# Editing a nanobody against a *Streptomyces* carrier domain-containing protein

The target is a carrier domain-containing protein from *Streptomyces* sp. ERV7.

Target sequence: MLTPTEASLAVIWTSVLGTPVESPDTDFFDSGGDSFLATKVVVTVRQQWRIEVAVDLLLENTTLRELAWQIDEFTSSEPVE

Starting nanobody, numbered sequentially rather than by an antibody scheme: QVQLQESGGGLVQAGGSLRLSCAASERTLSTYNVGWFRQGPGKEREFAAAIKRRGGRTYYADSVKGRFTISRDNDKNTVYLQMNSLKPDDTAVYYCAAKDPRSGSSIRSGGGYAYWGQGTQVTVSS

The predicted pose of the binder on its target:
């Protein structure tokens, strides 16, 4: 079963890749992703989760599960800076 | 603040092995992404290996891939760098570093690491 973040990402990846994404172990680049499509994902991630991230986010977290984990790290509430 | 201490460096013959350890003084190292960087004589500091806090994914520089293995033992609050098939070109001071997983910088970039150890010398003789 997908986590909430994984489920949201799966919708994004399905739209960008043009094929269903159902497993958290799905690798973006093994599934037809490339640098152009990775940029589309990252723009959407910035907008949807309101985080400032670069394409490196996806390049270093290439499975659905790993990218979702990294998004959850960025959005966890630790308000003291 | 986190204080990091490397150990396990030394002199070794080419083809030999060493295991470096990185331990933290006051905080569980398991809450950080941990990287190993190295600086050879007259060279810039370069990335060697890293391990993510969550999921344990590992990353290696091309120059060490297949020879070096990074691992984490949360029970001992320690990260290890197993270095096999050592070459003279691996001679360097090796630094352990910790990166906040919420930092957006690349895990391979030294600039994203907030905490650094003092380094341990590895010398590989011909």
């Amino acid at each position: 079963m997908l986590t909430p973040t994984e489920a949201s990402l799966a919708v994004i990846w399905t739209s960008v890749l043009g094929t269903p994404v159902e497993s958290p172990d799905t690798d973006f680049f093994d599934s037809g992703g490339d640098s152009f499509l990775a940029t589309k994902v990252v723009v959407t991630v910035r907008q949807q989760w309101r985080i400032e991230v670069a394409v490196d986010l996806l390049l270093e977290n290439t499975t659905l599960r790993e990218l979702a984990w990294q998004i959850d790290e960025f959005t966890s509430s630790e308000p003291v800076e | 603040q986190v204080q990091l201490q490397e150990s396990g460096g030394g002199l070794v013959q080419a083809g030999g092995s060493l295991r470096l350890s990185c331990a933290a003084s006051e905080r569980t190292l398991s809450t950080y992404n941990v990287g190993w960087f190295r600086q050879g004589p007259g060279k810039e500091r370069e990335f060697a290996a890293a391990i993510k806090r969550r999921g344990g994914r590992t990353y290696y520089a091309d120059s060490v891939k297949g020879r070096f293995t990074i691992s984490r033992d949360n029970d001992k609050n320690t990260v290890y760098l197993q270095m096999n098939s050592l070459k003279p070109d691996d001679t360097a001071v090796y630094y352990c570093a910790a990166k906040d997983p919420r930092s957006g910088s690349s895990i391979r970039s030294g600039g994203g690491y907030a905490y650094w150890g003092q380094g341990t010398q590895v010398t590989v003789s011909s």

All structures and binding outcomes here are computed predictions, not measurements.

## Variant 1: S103D

The edit S103D, in the nanobody's CDR3 loop, is predicted to impair binding severely. S103 only grazes the target's F74, yet with aspartate the model finds no reliable binding mode. The added negative charge may be unwelcome near this acidic surface. The starting design remains the baseline.

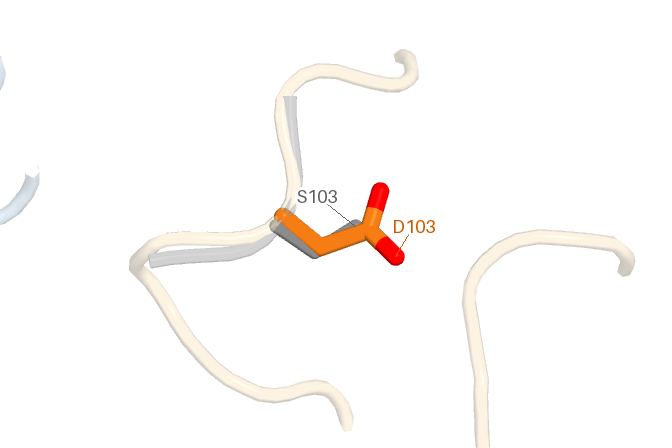
S103D overlaid on the baseline pose, with the old side chain gray and the new one orange; target residues, blue in other close-ups, are too distant to appear. Dashes in these pictures mark polar contacts in a single prediction; the discussion ignores those that don't recur across predictions.

## Variant 2: R102K

With R102K in CDR3, the modelled interface improves. Arginine merely brushes the target's E73, F74, S76 and E78, whereas lysine hydrogen-bonds to the backbone of S76 and E78 in the target's C-terminal tail. Both are positive, so lysine's compact amino group probably fits the tail better. This variant becomes the baseline.

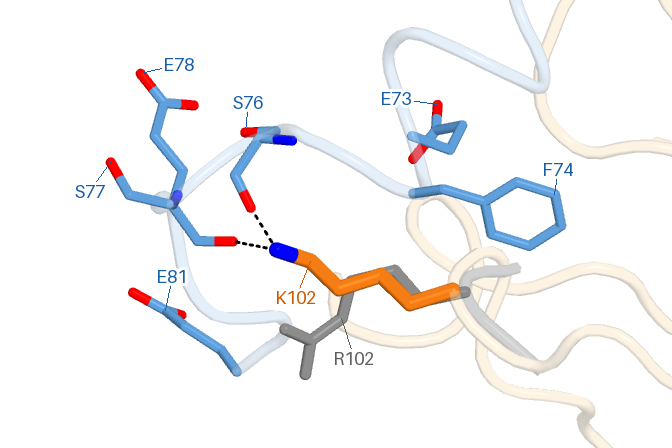
R102K beside target residues E73, F74, S76, S77, E78 and E81.

## Variant 3: G104T

G104T, also in CDR3, outperforms the baseline in silico. Glycine makes only glancing contact with the target's F74. Threonine rests against both V53 and F74 and hydrogen-bonds to the backbone of target E52. Its methyl and hydroxyl groups appear well matched to a hydrophobic patch edged by exposed backbone. The edit is carried forward with R102K.

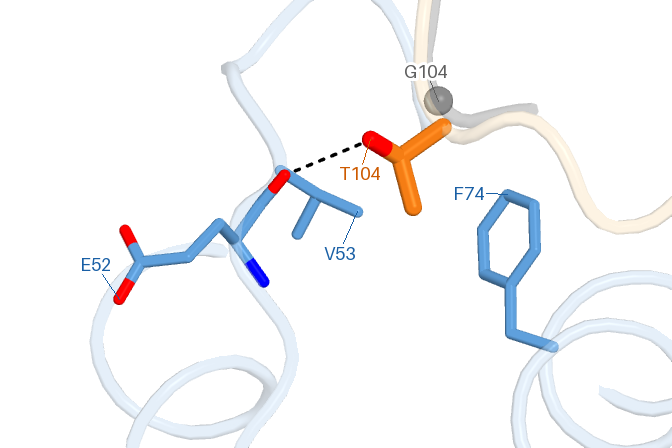
G104T with target residues E52, V53 and F74.

## Variant 4: S106P

The modelled interface deteriorates sharply with S106P in CDR3. Serine lies against D56 and hydrogen-bonds to E60, both on a target helix, while the proline variant cannot be placed with confidence. Proline removes the hydroxyl and constrains the backbone, and either could be responsible. S106 stays.

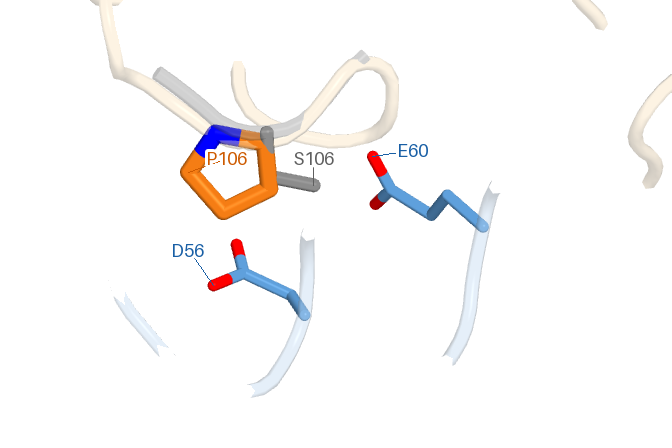
S106P overlaid on the baseline pose, near target residues D56 and E60.

## Variant 5: I107R

At the next CDR3 position, I107R is predicted to diminish binding greatly. Isoleucine sits against the target's E60 and hydrogen-bonds to it through its own backbone. Arginine could in principle pair with that glutamate, but no dependable complex emerges, suggesting that shape matters more here than complementary charge. The edit is dropped.

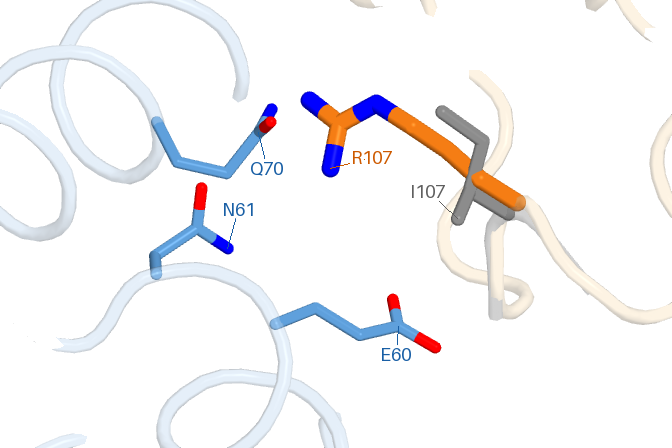
I107R overlaid on the baseline pose, with target residues E60, N61 and Q70.

## Variant 6: R57S

R57S, in CDR2, underperforms in silico by a wide margin. Arginine forms a hydrogen bond to the target's T62 and a salt bridge with E66; with serine, the nanobody's placement becomes uncertain. A short, neutral side chain presumably cannot replace the long, charged one. R57 is retained.

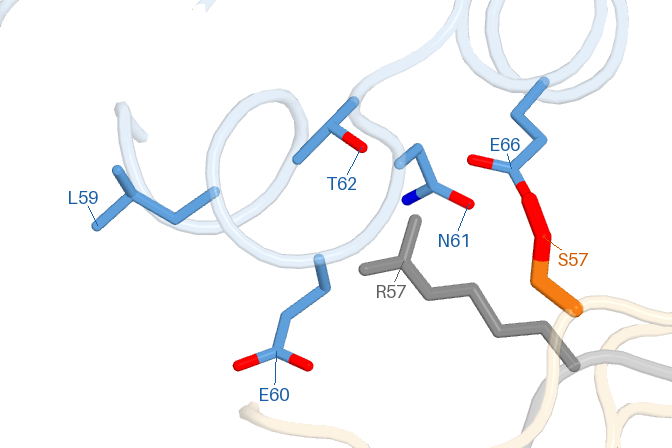
R57S among target residues L59, E60, N61, T62 and E66.

## Variant 7: Y59F

Y59F in CDR2 leaves predicted binding essentially unchanged. Tyrosine leans on the target's E60 and hydrogen-bonds to its backbone. Phenylalanine keeps the packing without the bond, so the hydroxyl seems dispensable. With no clear gain, the baseline keeps Y59.

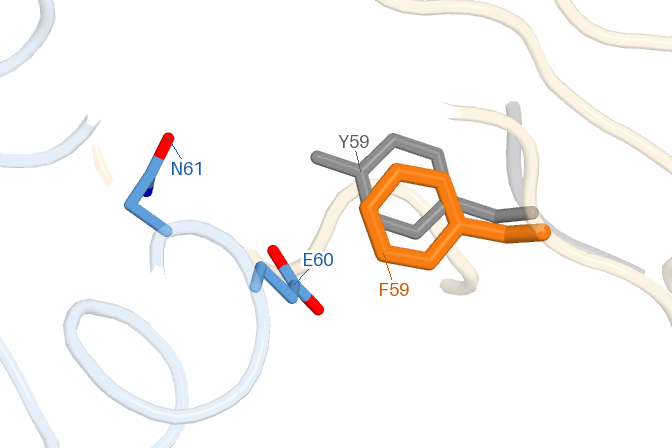
Y59F next to target residues E60 and N61.

## Variant 8: G55A

The CDR2 edit G55A is predicted to impair binding strongly. Glycine scarcely meets the target's W69, yet one added methyl group leaves no trustworthy pose. The loop may need a backbone conformation that favors glycine, or may lack room for a side chain. The baseline stands.

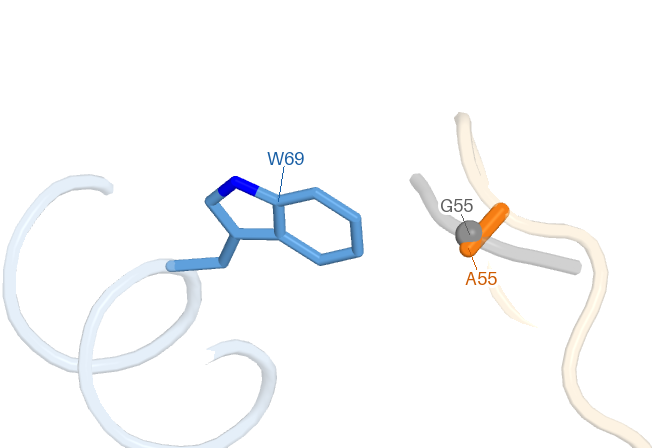
G55A overlaid on the baseline pose, beside target residue W69.

## Variant 9: K102Y

With K102Y in CDR3, the modelled interface deteriorates greatly. In the baseline, lysine hydrogen-bonds to the target's backbone at S76 and E78 and lies against V80. Tyrosine yields no convincing arrangement. Together with the arginine comparison, this suggests that the tail prefers a slender, positive side chain. K102 remains.

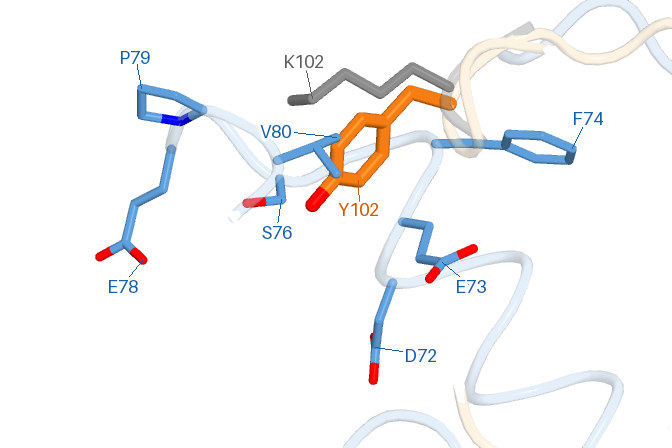
K102Y overlaid on the baseline pose, with target residues including E73, F74, S76, E78 and V80.

## Variant 10: I107L

I107L in CDR3 heavily underperforms the baseline in silico. Like isoleucine, leucine contacts the target's E60 and makes a backbone hydrogen bond to it, so the contacts do not explain the loss. Isoleucine's branch at the β-carbon might help shape the loop. The edit is not kept.

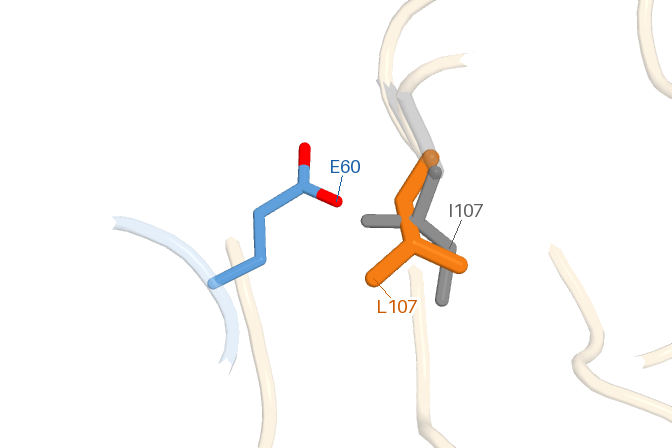
I107L against target residue E60.

## Variant 11: G55L

G55L in CDR2 is predicted to diminish binding sharply. Glycine's faint contact with the target's W69 gives way to a complex the model cannot resolve. Since alanine fares similarly, the likely problem is having a side chain here at all. G55 stays.

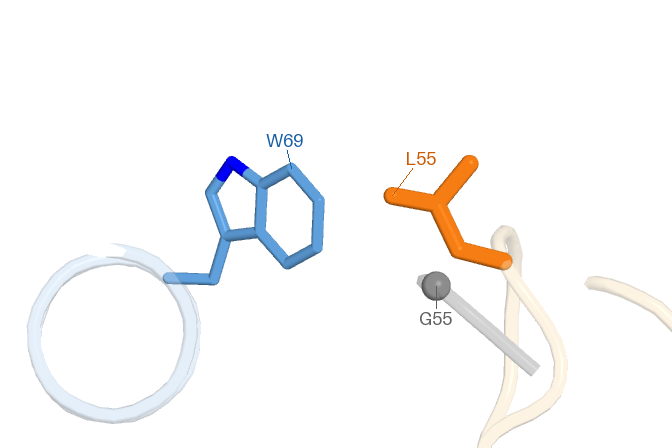
G55L overlaid on the baseline pose, near target residue W69.

## Variant 12: I107H

The CDR3 edit I107H makes the modelled interface deteriorate severely. Isoleucine's packing and backbone bond to the target's E60 are replaced by no well-defined binding mode. With arginine, leucine and histidine all disfavored, the position appears to depend on isoleucine's particular shape. The baseline is unchanged.

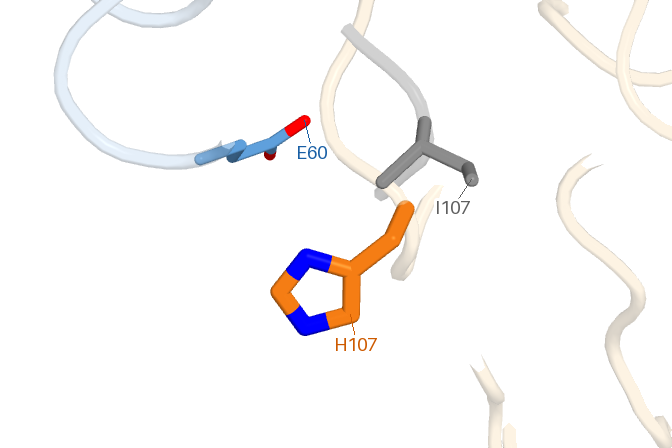
I107H with target residue E60.

## Variant 13: K52H

K52H, in CDR2, falls far short of the baseline in silico. Lysine hydrogen-bonds to the target's N61 and Q70, while the histidine variant has no reliable placement. Histidine is shorter, stiffer and mostly uncharged, and probably cannot bridge the two residues. K52 is retained.

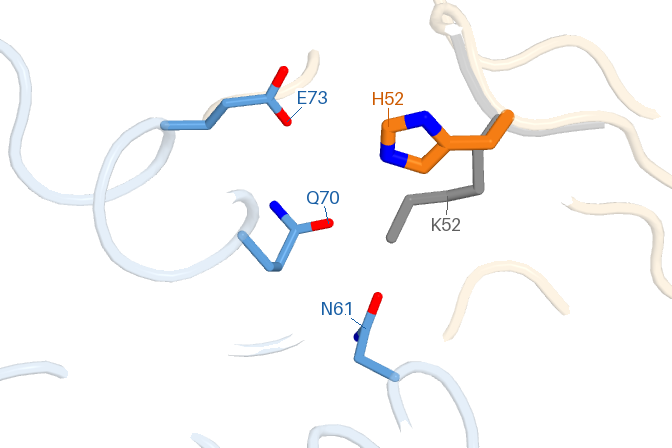
K52H overlaid on the baseline pose, with target residues N61, Q70 and E73.

## Variant 14: R53Q

The neighboring CDR2 edit R53Q is predicted to impair binding greatly. Arginine forms a salt bridge with E73 on a target helix; with glutamine, the model cannot settle on a pose. Glutamine can donate hydrogen bonds but is neutral and shorter, which points to charge or reach as the missing feature. R53 stays.

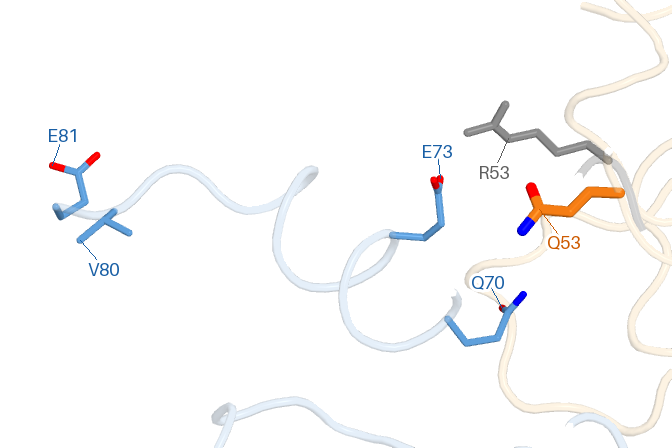
R53Q near target residues Q70, E73, V80 and E81.

## Variant 15: T104V

T104V in CDR3 underperforms in silico. Valine, nearly identical in shape to threonine, still rests on the target's V53 and F74 but loses the hydrogen bond to the E52 backbone. The hydroxyl therefore seems to contribute here, unlike that of nanobody Y59. The baseline keeps T104.

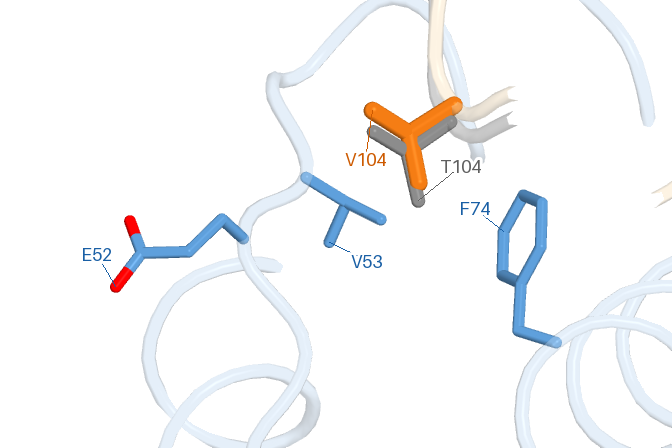
T104V beside target residues E52, V53 and F74.

## Variant 16: D100S

D100S in CDR3 is predicted to boost binding. Aspartate and serine both only skim the target's V80, so direct contacts offer no explanation. Removing a negative charge may ease repulsion from the acidic tail, which carries E78 and E81. The edit joins R102K/G104T in the baseline.

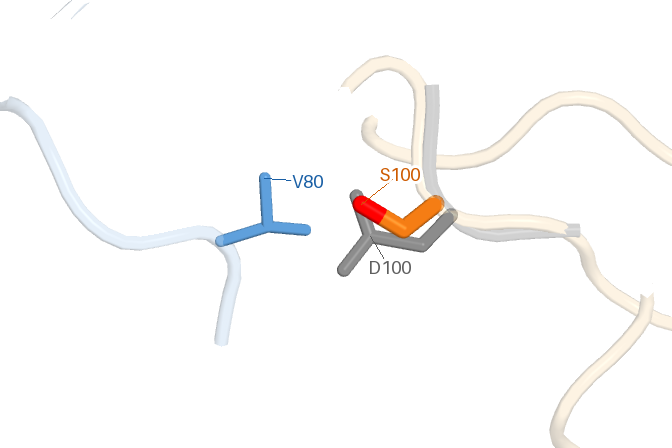
D100S near target residue V80.

## Variant 17: R57K

With R57K in CDR2, the modelled interface holds roughly steady. Lysine preserves the salt bridge with the target's E66, packs against that residue, and trades the T62 hydrogen bond for one to the E60 backbone. Set beside the serine result, this suggests that a positive charge reaching E66 matters more than the hydrogen-bond partner. R57 remains.

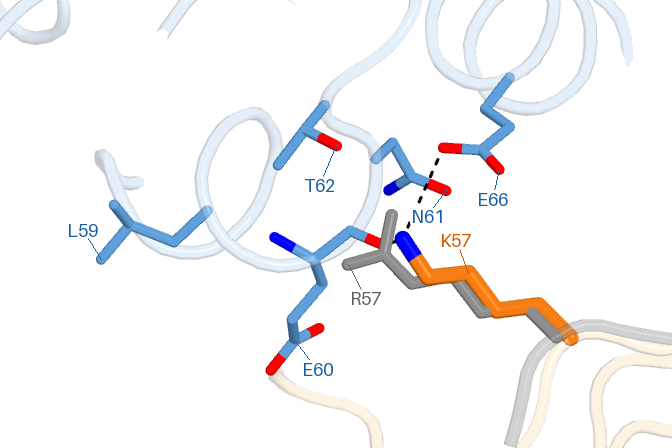
R57K among target residues L59, E60, N61, T62 and E66.

## The final design and what the target favors

The best design carries D100S/R102K/G104T. It far outperforms the starting nanobody in silico, although confidence in its predicted interface is only moderate.

Final sequence: QVQLQESGGGLVQAGGSLRLSCAASERTLSTYNVGWFRQGPGKEREFAAAIKRRGGRTYYADSVKGRFTISRDNDKNTVYLQMNSLKPDDTAVYYCAAKSPKSTSSIRSGGGYAYWGQGTQVTVSS

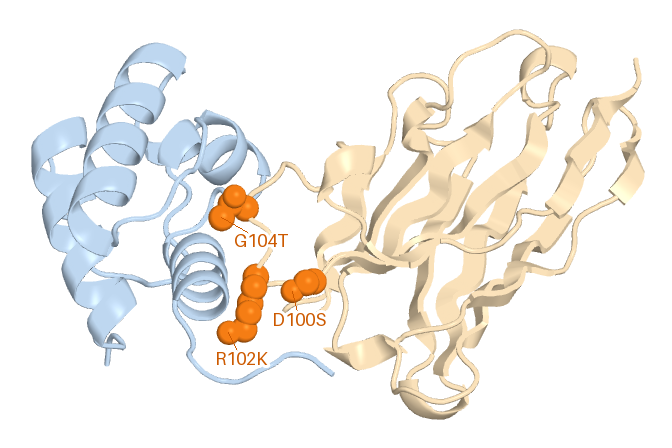
The final complex, with the target pale blue, the nanobody pale orange and the D100S/R102K/G104T side chains as orange spheres.

The predictions favor a binder that meets this acidic target with long, positive side chains in CDR2: K52 for the target's N61 and Q70, R53 for E73, and arginine or lysine at 57 for E66. Either tyrosine or phenylalanine at 59 can cover the target's E60, which nanobody residues S106 and I107 also engage.

Elsewhere in CDR3, they favor lysine at 102 for the backbone of the target's tail, and threonine at 104 to combine packing against the target's V53 and F74 with a hydrogen bond to its E52 backbone.

They disfavor aspartate in place of serine at binder positions 100 and 103, proline at 106, and the tested replacements for G55 and I107. Even on this acidic surface, added positive charge is not always predicted to help, and an edit as conservative as I107L can be costly.